Nanobody variants against pyridoxal phosphate homeostasis protein

The target was the pyridoxal phosphate homeostasis protein from Bacteriovoracales. Its site comprised two helical stretches and adjoining loops, where acidic and amide side chains lay beside a patch of hydrophobic ones.

Target sequence: MSISENLNQVLKQIQENKTVDTVTLVAVSKYSEYDAIAQAYQAGQSHFGENRIDSLMPKALQAKELEHDIKWHFIGNIQSNKIREIASVPNLFAIHSIDSLKHLKKFYQEIQHPVKFFLQINTSDEEEKGGIKSEAELQDFLDLIAQNKNSPLEFAGLMTMGKLRAENKEAAAIECFSKLSSLRNQLEKSLDLTLSLSMGMSSDYIHALKAGADYLRVGSTIFK

Starting nanobody (VHH) sequence: QVQLVESGGALVQPGGSLRLSCAASGFTVSTSPMRWYRQAPGKEREWVAYISLLIPPDSYEDSVKGRFTISRDDARNTVYLQMNSLKPEDTAVYYCAKRDKPMSADGSESWGQGTQVTVSS

Modelled complex:
Amino acid sequence: MSISENLNQVLKQIQENKTVDTVTLVAVSKYSEYDAIAQAYQAGQSHFGENRIDSLMPKALQAKELEHDIKWHFIGNIQSNKIREIASVPNLFAIHSIDSLKHLKKFYQEIQHPVKFFLQINTSDEEEKGGIKSEAELQDFLDLIAQNKNSPLEFAGLMTMGKLRAENKEAAAIECFSKLSSLRNQLEKSLDLTLSLSMGMSSDYIHALKAGADYLRVGSTIFK
Amino acid sequence: QVQLVESGGALVQPGGSLRLSCAASGFTVSTSPMRWYRQAPGKEREWVAYISLLIPPDSYEDSVKGRFTISRDDARNTVYLQMNSLKPEDTAVYYCAKRDKPMSADGSESWGQGTQVTVSS
């Protein structure tokens, strides 16, 4: 099937399964050349995600040159020495993977235009995985966010990757999404904010939709 | 009026145990982020333990992990710190604290008067 047909099937599944008013599909293009991105763009997709800055920057520059109005999402591990470059990406829309106070501080220094960010939460028992692992750590991030209320870098919500080594991946994904949704709900009450959920990938996005996902990160289902 | 009263501090020998209590009034411990801190003579105050409301498990500073346990009794509106295998380095005034707001630029907290723990042979 074509990229356009794959994209339309995912969008149909979103409409049938969403439990929130608006769901943003982020088309994960990390294994795709720009021609595939352009095909998805021509079919109406405007949000794309990359996990590495050295892949993202050339694609963002090409989109700018071609006047494609693409909104870029950084979804991968953040290296401290790459933060200035990530912050300079043309049409950077969001950073989904912040889980270090040092990195967030540097993004507050480097971001000069409106960008959303998500705090990555470890909702699994896998201590070696990335993401914020404790409520005490989360509180430190919340205080730093409060110190930077006037920044163009906006705290938009929470992200999880889920559990990668579970025997029952479906049940593990549902549990991780439920934990993130519960945490978001309690933070919203406590902070008097509206917070979004970034969760769900090619293998589990329908479960994420049912759990209240606002942003999905789908790659292989679109770019087969 | 928010009040926090710590008790249970004592002189103990190394390897001993103590349980500290933090009786709270003017707010509910079950819905408030709370911590234990300690301050040794001539040193800056350091956090010790955090009781989790949202994301289990409770959190501990590395030097006390495995030896100290934070807990609460919602019926008594009291937070506890169980301290086992005490070391001379644990000698400090221990404070419990409540966050004044869930998110705050200055990290404002309400504090008790503290309770002295002394660990010496």

All structures and binding outcomes here were computed, not measured. Residues are numbered sequentially along each chain, not by an antibody scheme.

In the starting model, the binder's CDR2 gathered around target Glu135, hydrogen bonding to it through Tyr50 and the backbones of Leu53, Leu54 and Ile55. In CDR3, Arg99 formed a salt bridge with target Asp143, while Met103 lay against target Leu142, Ile145, Ala146 and Leu191. Each mutant was made from and compared with the working design, the best binder up to that point.

1. In this binder, Tyr50Asp reduced predicted binding. Tyr50 in CDR2 had hydrogen bonded to target Glu135 and rested against it and Ala136, whereas the mutant could not be placed reliably. Aspartate removed the ring and would have put a negative charge near the glutamate, both plausible costs. The change was dropped.

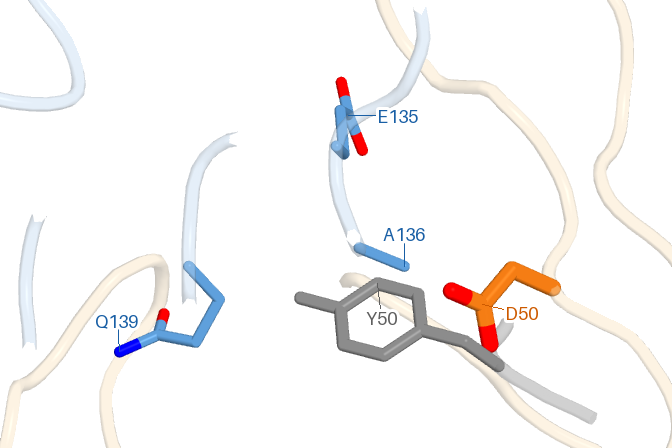
Tyr50Asp beside target Glu135, Ala136 and Gln139, with the old side chain gray, the new one orange and target residues blue. Throughout, dashed lines are the polar contacts of just the one model drawn; the text counts only contacts that most of the models share.

2. The modelled complex suggested that Ser52Arg loosened binding to the target. Ser52 in CDR2 had only grazed target Glu135. Although arginine can pair with glutamate, no dependable binding arrangement emerged, perhaps because there was too little room for it. Serine stayed.

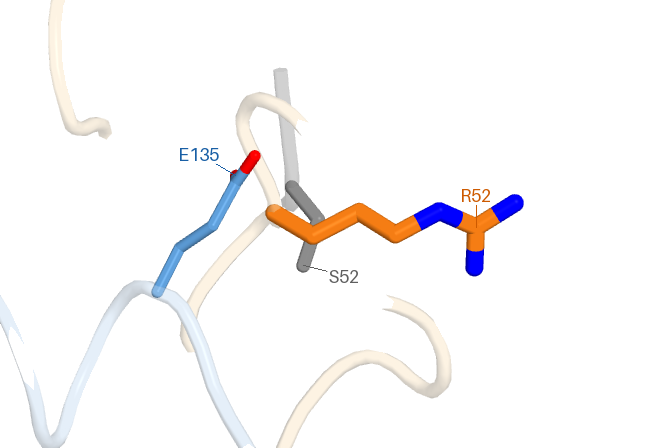
Ser52Arg beside target Glu135.

3. The Ile55Met/Met103Ile mutant, modelled with the target, was seemingly a stronger binder. In CDR2, Met55 kept the backbone bond to target Glu135 and the packing against Glu135 and Leu183, and its longer, flexible chain also reached Lys133 and Ser134. In CDR3, Ile103 held target Leu142 and Leu191 but gave up Ile145 and Ala146. Binder Leu54 also parted from target Leu183, and binder Pro102 from target Ser190. The new contacts were at position 55, though neither change was tested alone here. Both entered the working design.

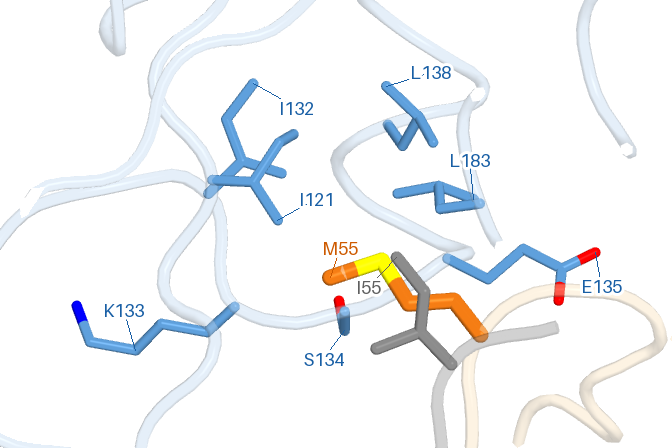
Ile55Met among target residues including Lys133, Ser134, Glu135 and Leu183.

4. As a result of Ser52Lys, a great deal of predicted affinity was lost. Binder Ser52 now sat against target Glu135, and with lysine there the complex became uncertain. As with arginine, the cost of a long side chain apparently outweighed any charge attraction. The change was not kept.

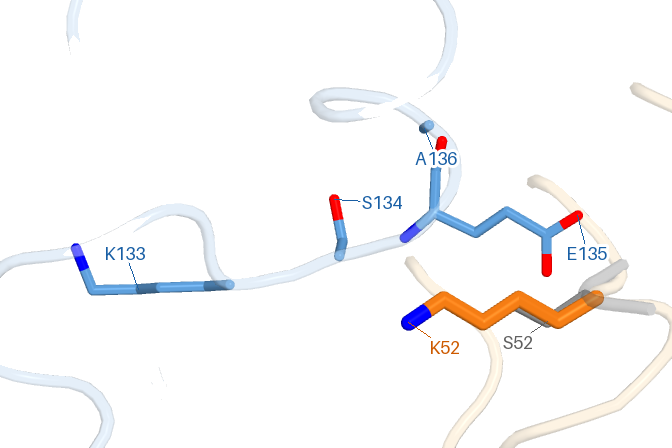
Ser52Lys, laid onto the earlier design's pose, with target Lys133, Ser134, Glu135 and Ala136.

5. Once Arg35Ser/Ala105Leu was introduced, the modelled interaction weakened. Arg35 in CDR1 had lightly brushed target Ala136, Gln139 and Asp140, while Ala105 in CDR3 had lain against target Gln147 and made a backbone hydrogen bond to it. The mutant had no trustworthy placement, so the loss of arginine near an acidic surface could not be separated from the added bulk of leucine. Both changes were dropped.

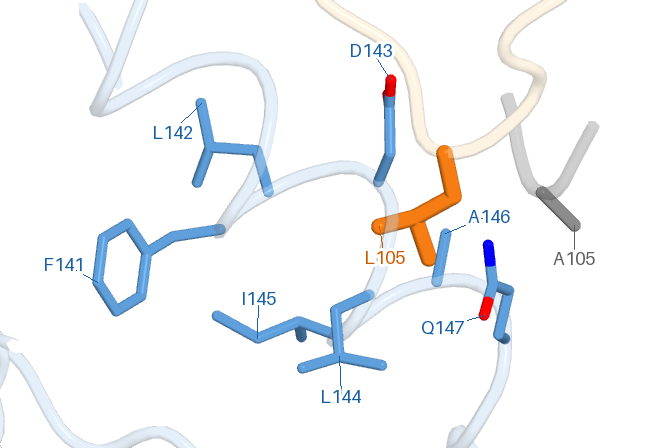
Ala105Leu, laid onto the earlier design's pose, along target Phe141 to Gln147.

6. According to the model, Leu54Trp strengthened the interface. Leu54 in CDR2 had touched target Glu135 and Gln186. Tryptophan preserved those contacts and the backbone bond to Glu135, spread onto Leu187, Ser190 and Leu191, and hydrogen bonded to Ser190. A broad indole ring with a polar NH probably suited this mixture of leucines and a hydroxyl group. Trp54 was carried forward.

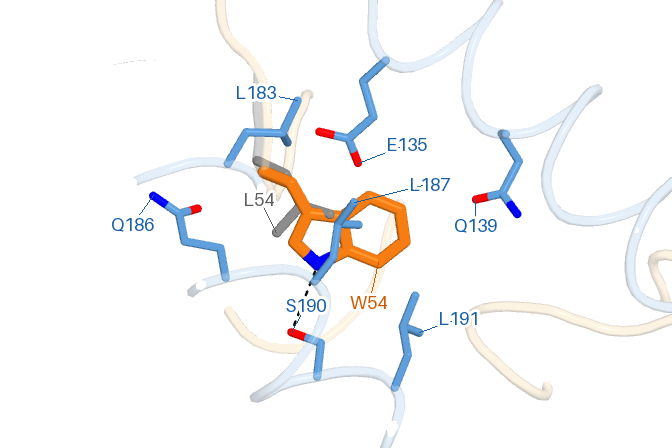
Leu54Trp with target residues including Glu135, Gln186, Leu187, Ser190 and Leu191.

7. In this binder, Leu53Arg/Ser104Asn sharply reduced predicted binding. Arg53 in CDR2 retained the backbone bond to target Glu135, added packing and a salt bridge there, and hydrogen bonded to Gln139. In CDR3, Ser104 had skimmed target Asp143 and Ala146, but Asn104 made no lasting contact. Elsewhere, binder Trp54 lost its bond to target Ser190, and binder Arg99 and Ala105 lost their packing against target Gln139 and Ala146, respectively. Those losses may have outweighed the new salt bridge. Neither change was isolated, and neither was kept.

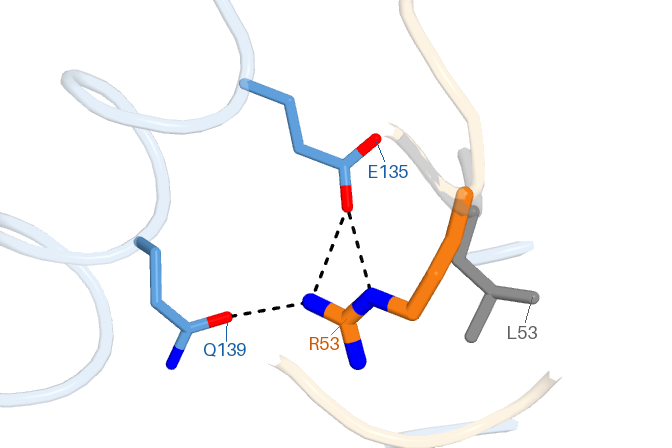
Leu53Arg beside target Glu135 and Gln139.

8. The modelled complex suggested that Tyr50His loosened binding relative to the working design. Binder Tyr50 by now hydrogen bonded to both target Glu135 and Gln139. Histidine maintained the Glu135 bond and the packing against Glu135 and Ala136 but missed Gln139, possibly because of its shorter reach. Tyrosine stayed.

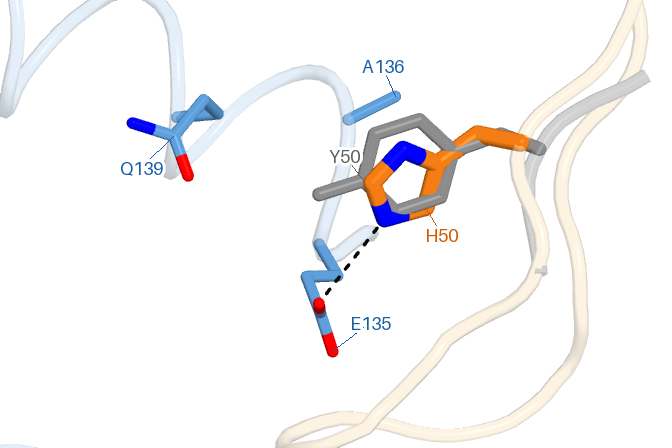
Tyr50His beside target Glu135, Ala136 and Gln139.

9. The Tyr50Gly/Arg99Lys mutant, modelled with the target, appeared to be a far weaker binder. Glycine left binder position 50 without any of tyrosine's steady contacts. Lys99 in CDR3 preserved the salt bridge to target Asp143 and traded packing against Gln139 for a hydrogen bond. Binder Trp54 gained target Gln139 and binder Met55 gained target Leu138, while binder Ala105 lost target Ala146. Removal of the tyrosine was the likelier cause, given the earlier changes there, but lysine was not tested alone. Both were discarded.

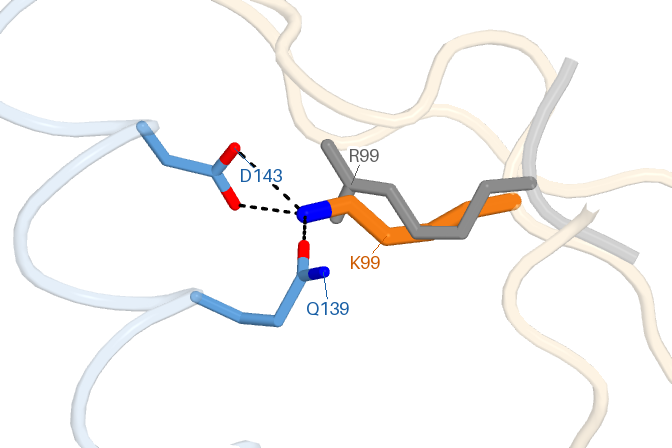
Arg99Lys beside target Gln139 and Asp143.

10. As a result of Ile103Met, predicted affinity was gained. This restored the starting CDR3 residue, which kept target Leu142 and Leu191 and recovered Ile145 and Ala146. Unbranched methionine seemed to span this hydrophobic patch better than the shorter, branched isoleucine. The result also implied that Met55 had supplied the benefit in mutant 3. Met103 joined the working design.

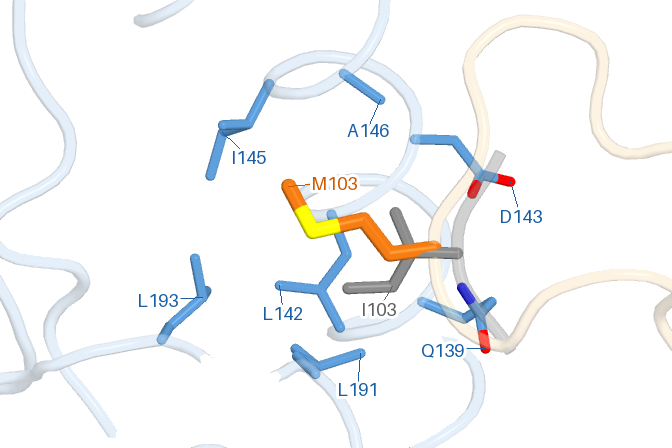
Ile103Met among target residues including Leu142, Ile145, Ala146 and Leu191.

11. Once Pro33Thr was introduced, the computed interaction weakened greatly. Pro33 in CDR1 had made only glancing contact with target Gln139, and threonine made none that persisted. The binder shifted on the target, however, losing the hydrogen bond from its Tyr50 to Glu135 and the backbone bond from its Ser104 to Asp143. Proline's rigid ring may have helped position the neighbouring loops. It was retained.

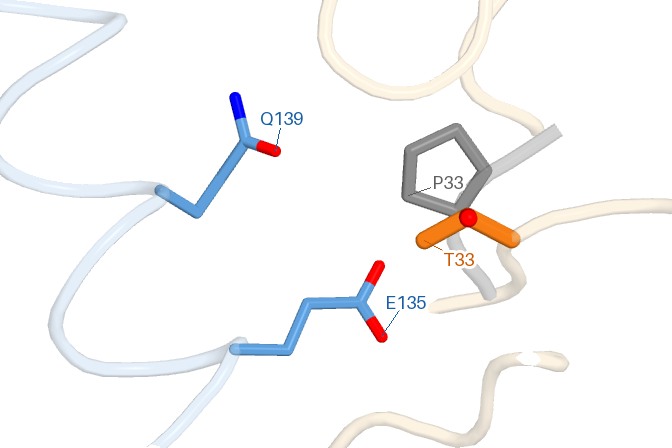
Pro33Thr with target Glu135 and Gln139.

12. According to the model, Ser104His weakened the interface severely. Ser104 in CDR3 had made a backbone hydrogen bond to target Asp143, and histidine did the same, so the contacts did not explain the decline. The working design was unchanged.

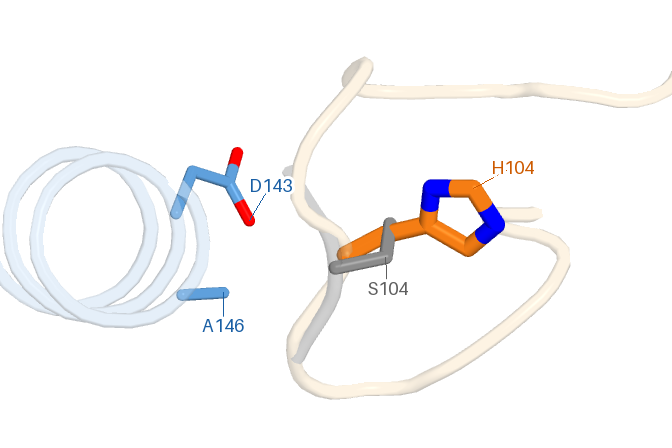
Ser104His beside target Asp143 and Ala146.

13. In this binder, Arg35Gln/Ser52Met greatly reduced expected binding. Binder Arg35 had been at the fringe of target Ala136 and Gln139, with binder Ser52 against target Glu135. The mutant's position on the target was unresolved. Crowding at position 52 would fit the earlier results, although removing the charge at 35 may also have mattered. Neither change was kept.

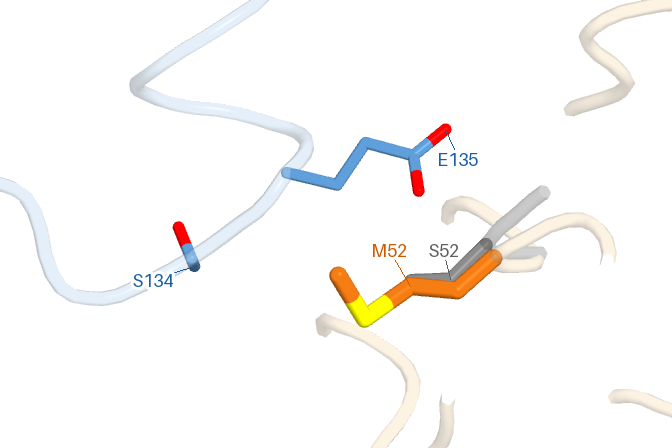
Ser52Met, laid onto the earlier design's pose, with target Ser134 and Glu135.

14. The modelled complex suggested that Ser104Met loosened binding. The backbone bond to target Asp143 survived, and the longer side chain added no contact. Again the contacts offered no cause, though this part of CDR3 may simply have accommodated a small residue best. Serine stayed.

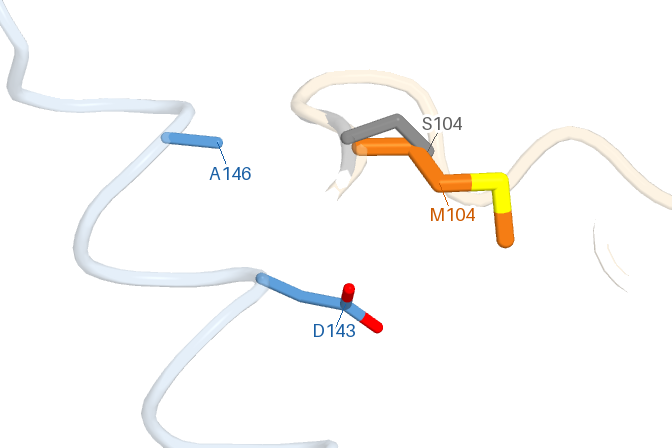
Ser104Met beside target Asp143 and Ala146.

15. The Ser52Asn mutant, modelled with the target, was seemingly a weaker binder. Asparagine still rested against target Glu135, and binder Met55 gained target Leu138, so no lost contact accounted for the result. Even a modest increase in size may have strained CDR2 around the glutamate. The change was dropped.

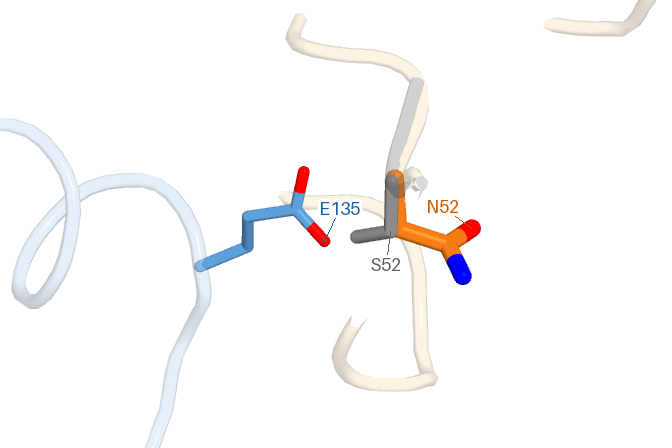
Ser52Asn beside target Glu135.

16. As a result of Ser59Thr/Ser104Thr, much predicted affinity was lost. Position 59 in CDR2 stayed in marginal contact with target Ser134 and Ala136, while Thr104 in CDR3 lost the backbone bond to target Asp143 and only brushed Ala146. Binder Tyr50 and Trp54 lost their hydrogen bonds to target Glu135 and Ser190, respectively, and binder Ser52 no longer lay against Glu135. New packing of binder Tyr50, Trp54 and Pro102 against target Gln139, Leu183 and Leu142, in that order, did not compensate. Branching close to the backbone may have disturbed either loop. Both changes were discarded.

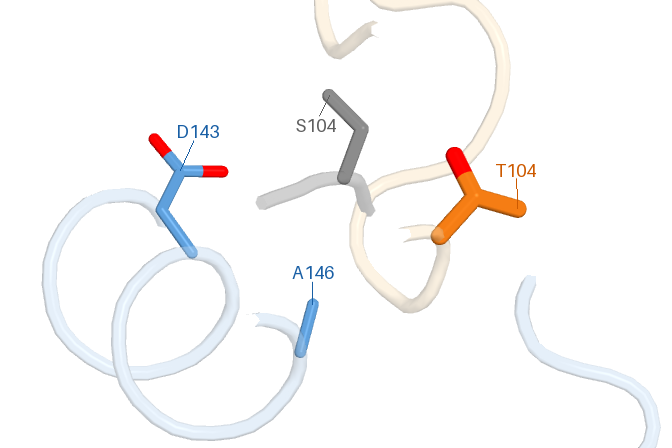
Ser104Thr beside target Asp143 and Ala146.

The best design overall was mutant 10, which differed from the start by Leu54Trp/Ile55Met. It was predicted to bind far better than the starting nanobody, and its interface was modelled with confidence.

Final sequence: QVQLVESGGALVQPGGSLRLSCAASGFTVSTSPMRWYRQAPGKEREWVAYISLWMPPDSYEDSVKGRFTISRDDARNTVYLQMNSLKPEDTAVYYCAKRDKPMSADGSESWGQGTQVTVSS

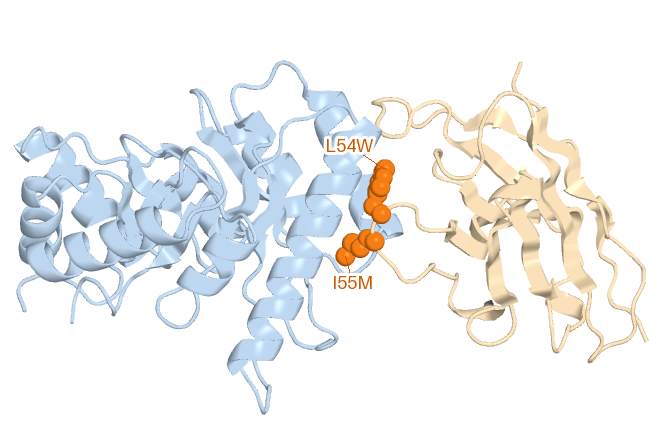
The whole final complex, with the target pale blue, the binder pale orange and the side chains changed by Leu54Trp/Ile55Met as orange spheres.

The predictions favored a binder whose CDR2 surrounded target Glu135, with tyrosine at 50 also reaching target Gln139, a small serine at 52, and backbone hydrogen bonds from positions 53 to 55. They preferred a large aromatic at 54, where tryptophan covered target Leu142, Gln186, Leu187 and Ser190, and flexible methionine at 55, against target Ile121, Lys133, Ser134 and Leu183. In CDR3, the favored arrangement paired Arg99 with target Asp143 and laid Met103 across target Leu142, Ile145, Ala146 and Leu191. The backbones of binder Pro102, Ser104 and Ala105 bonded along the helix to target Gln139, Asp143 and Gln147.

The predictions argued against shortening binder Tyr50, enlarging Ser52 or Ser104, putting isoleucine at 103, or replacing Pro33 despite its scant contact. Changes at binder positions 35, 53, 59, 99 and 105 appeared only in unfavorable pairs, so their individual effects remained open. Adding positive charge near target Glu135 never produced a better mutant, and the predicted gains came from wider packing that left the backbone hydrogen bonds in place.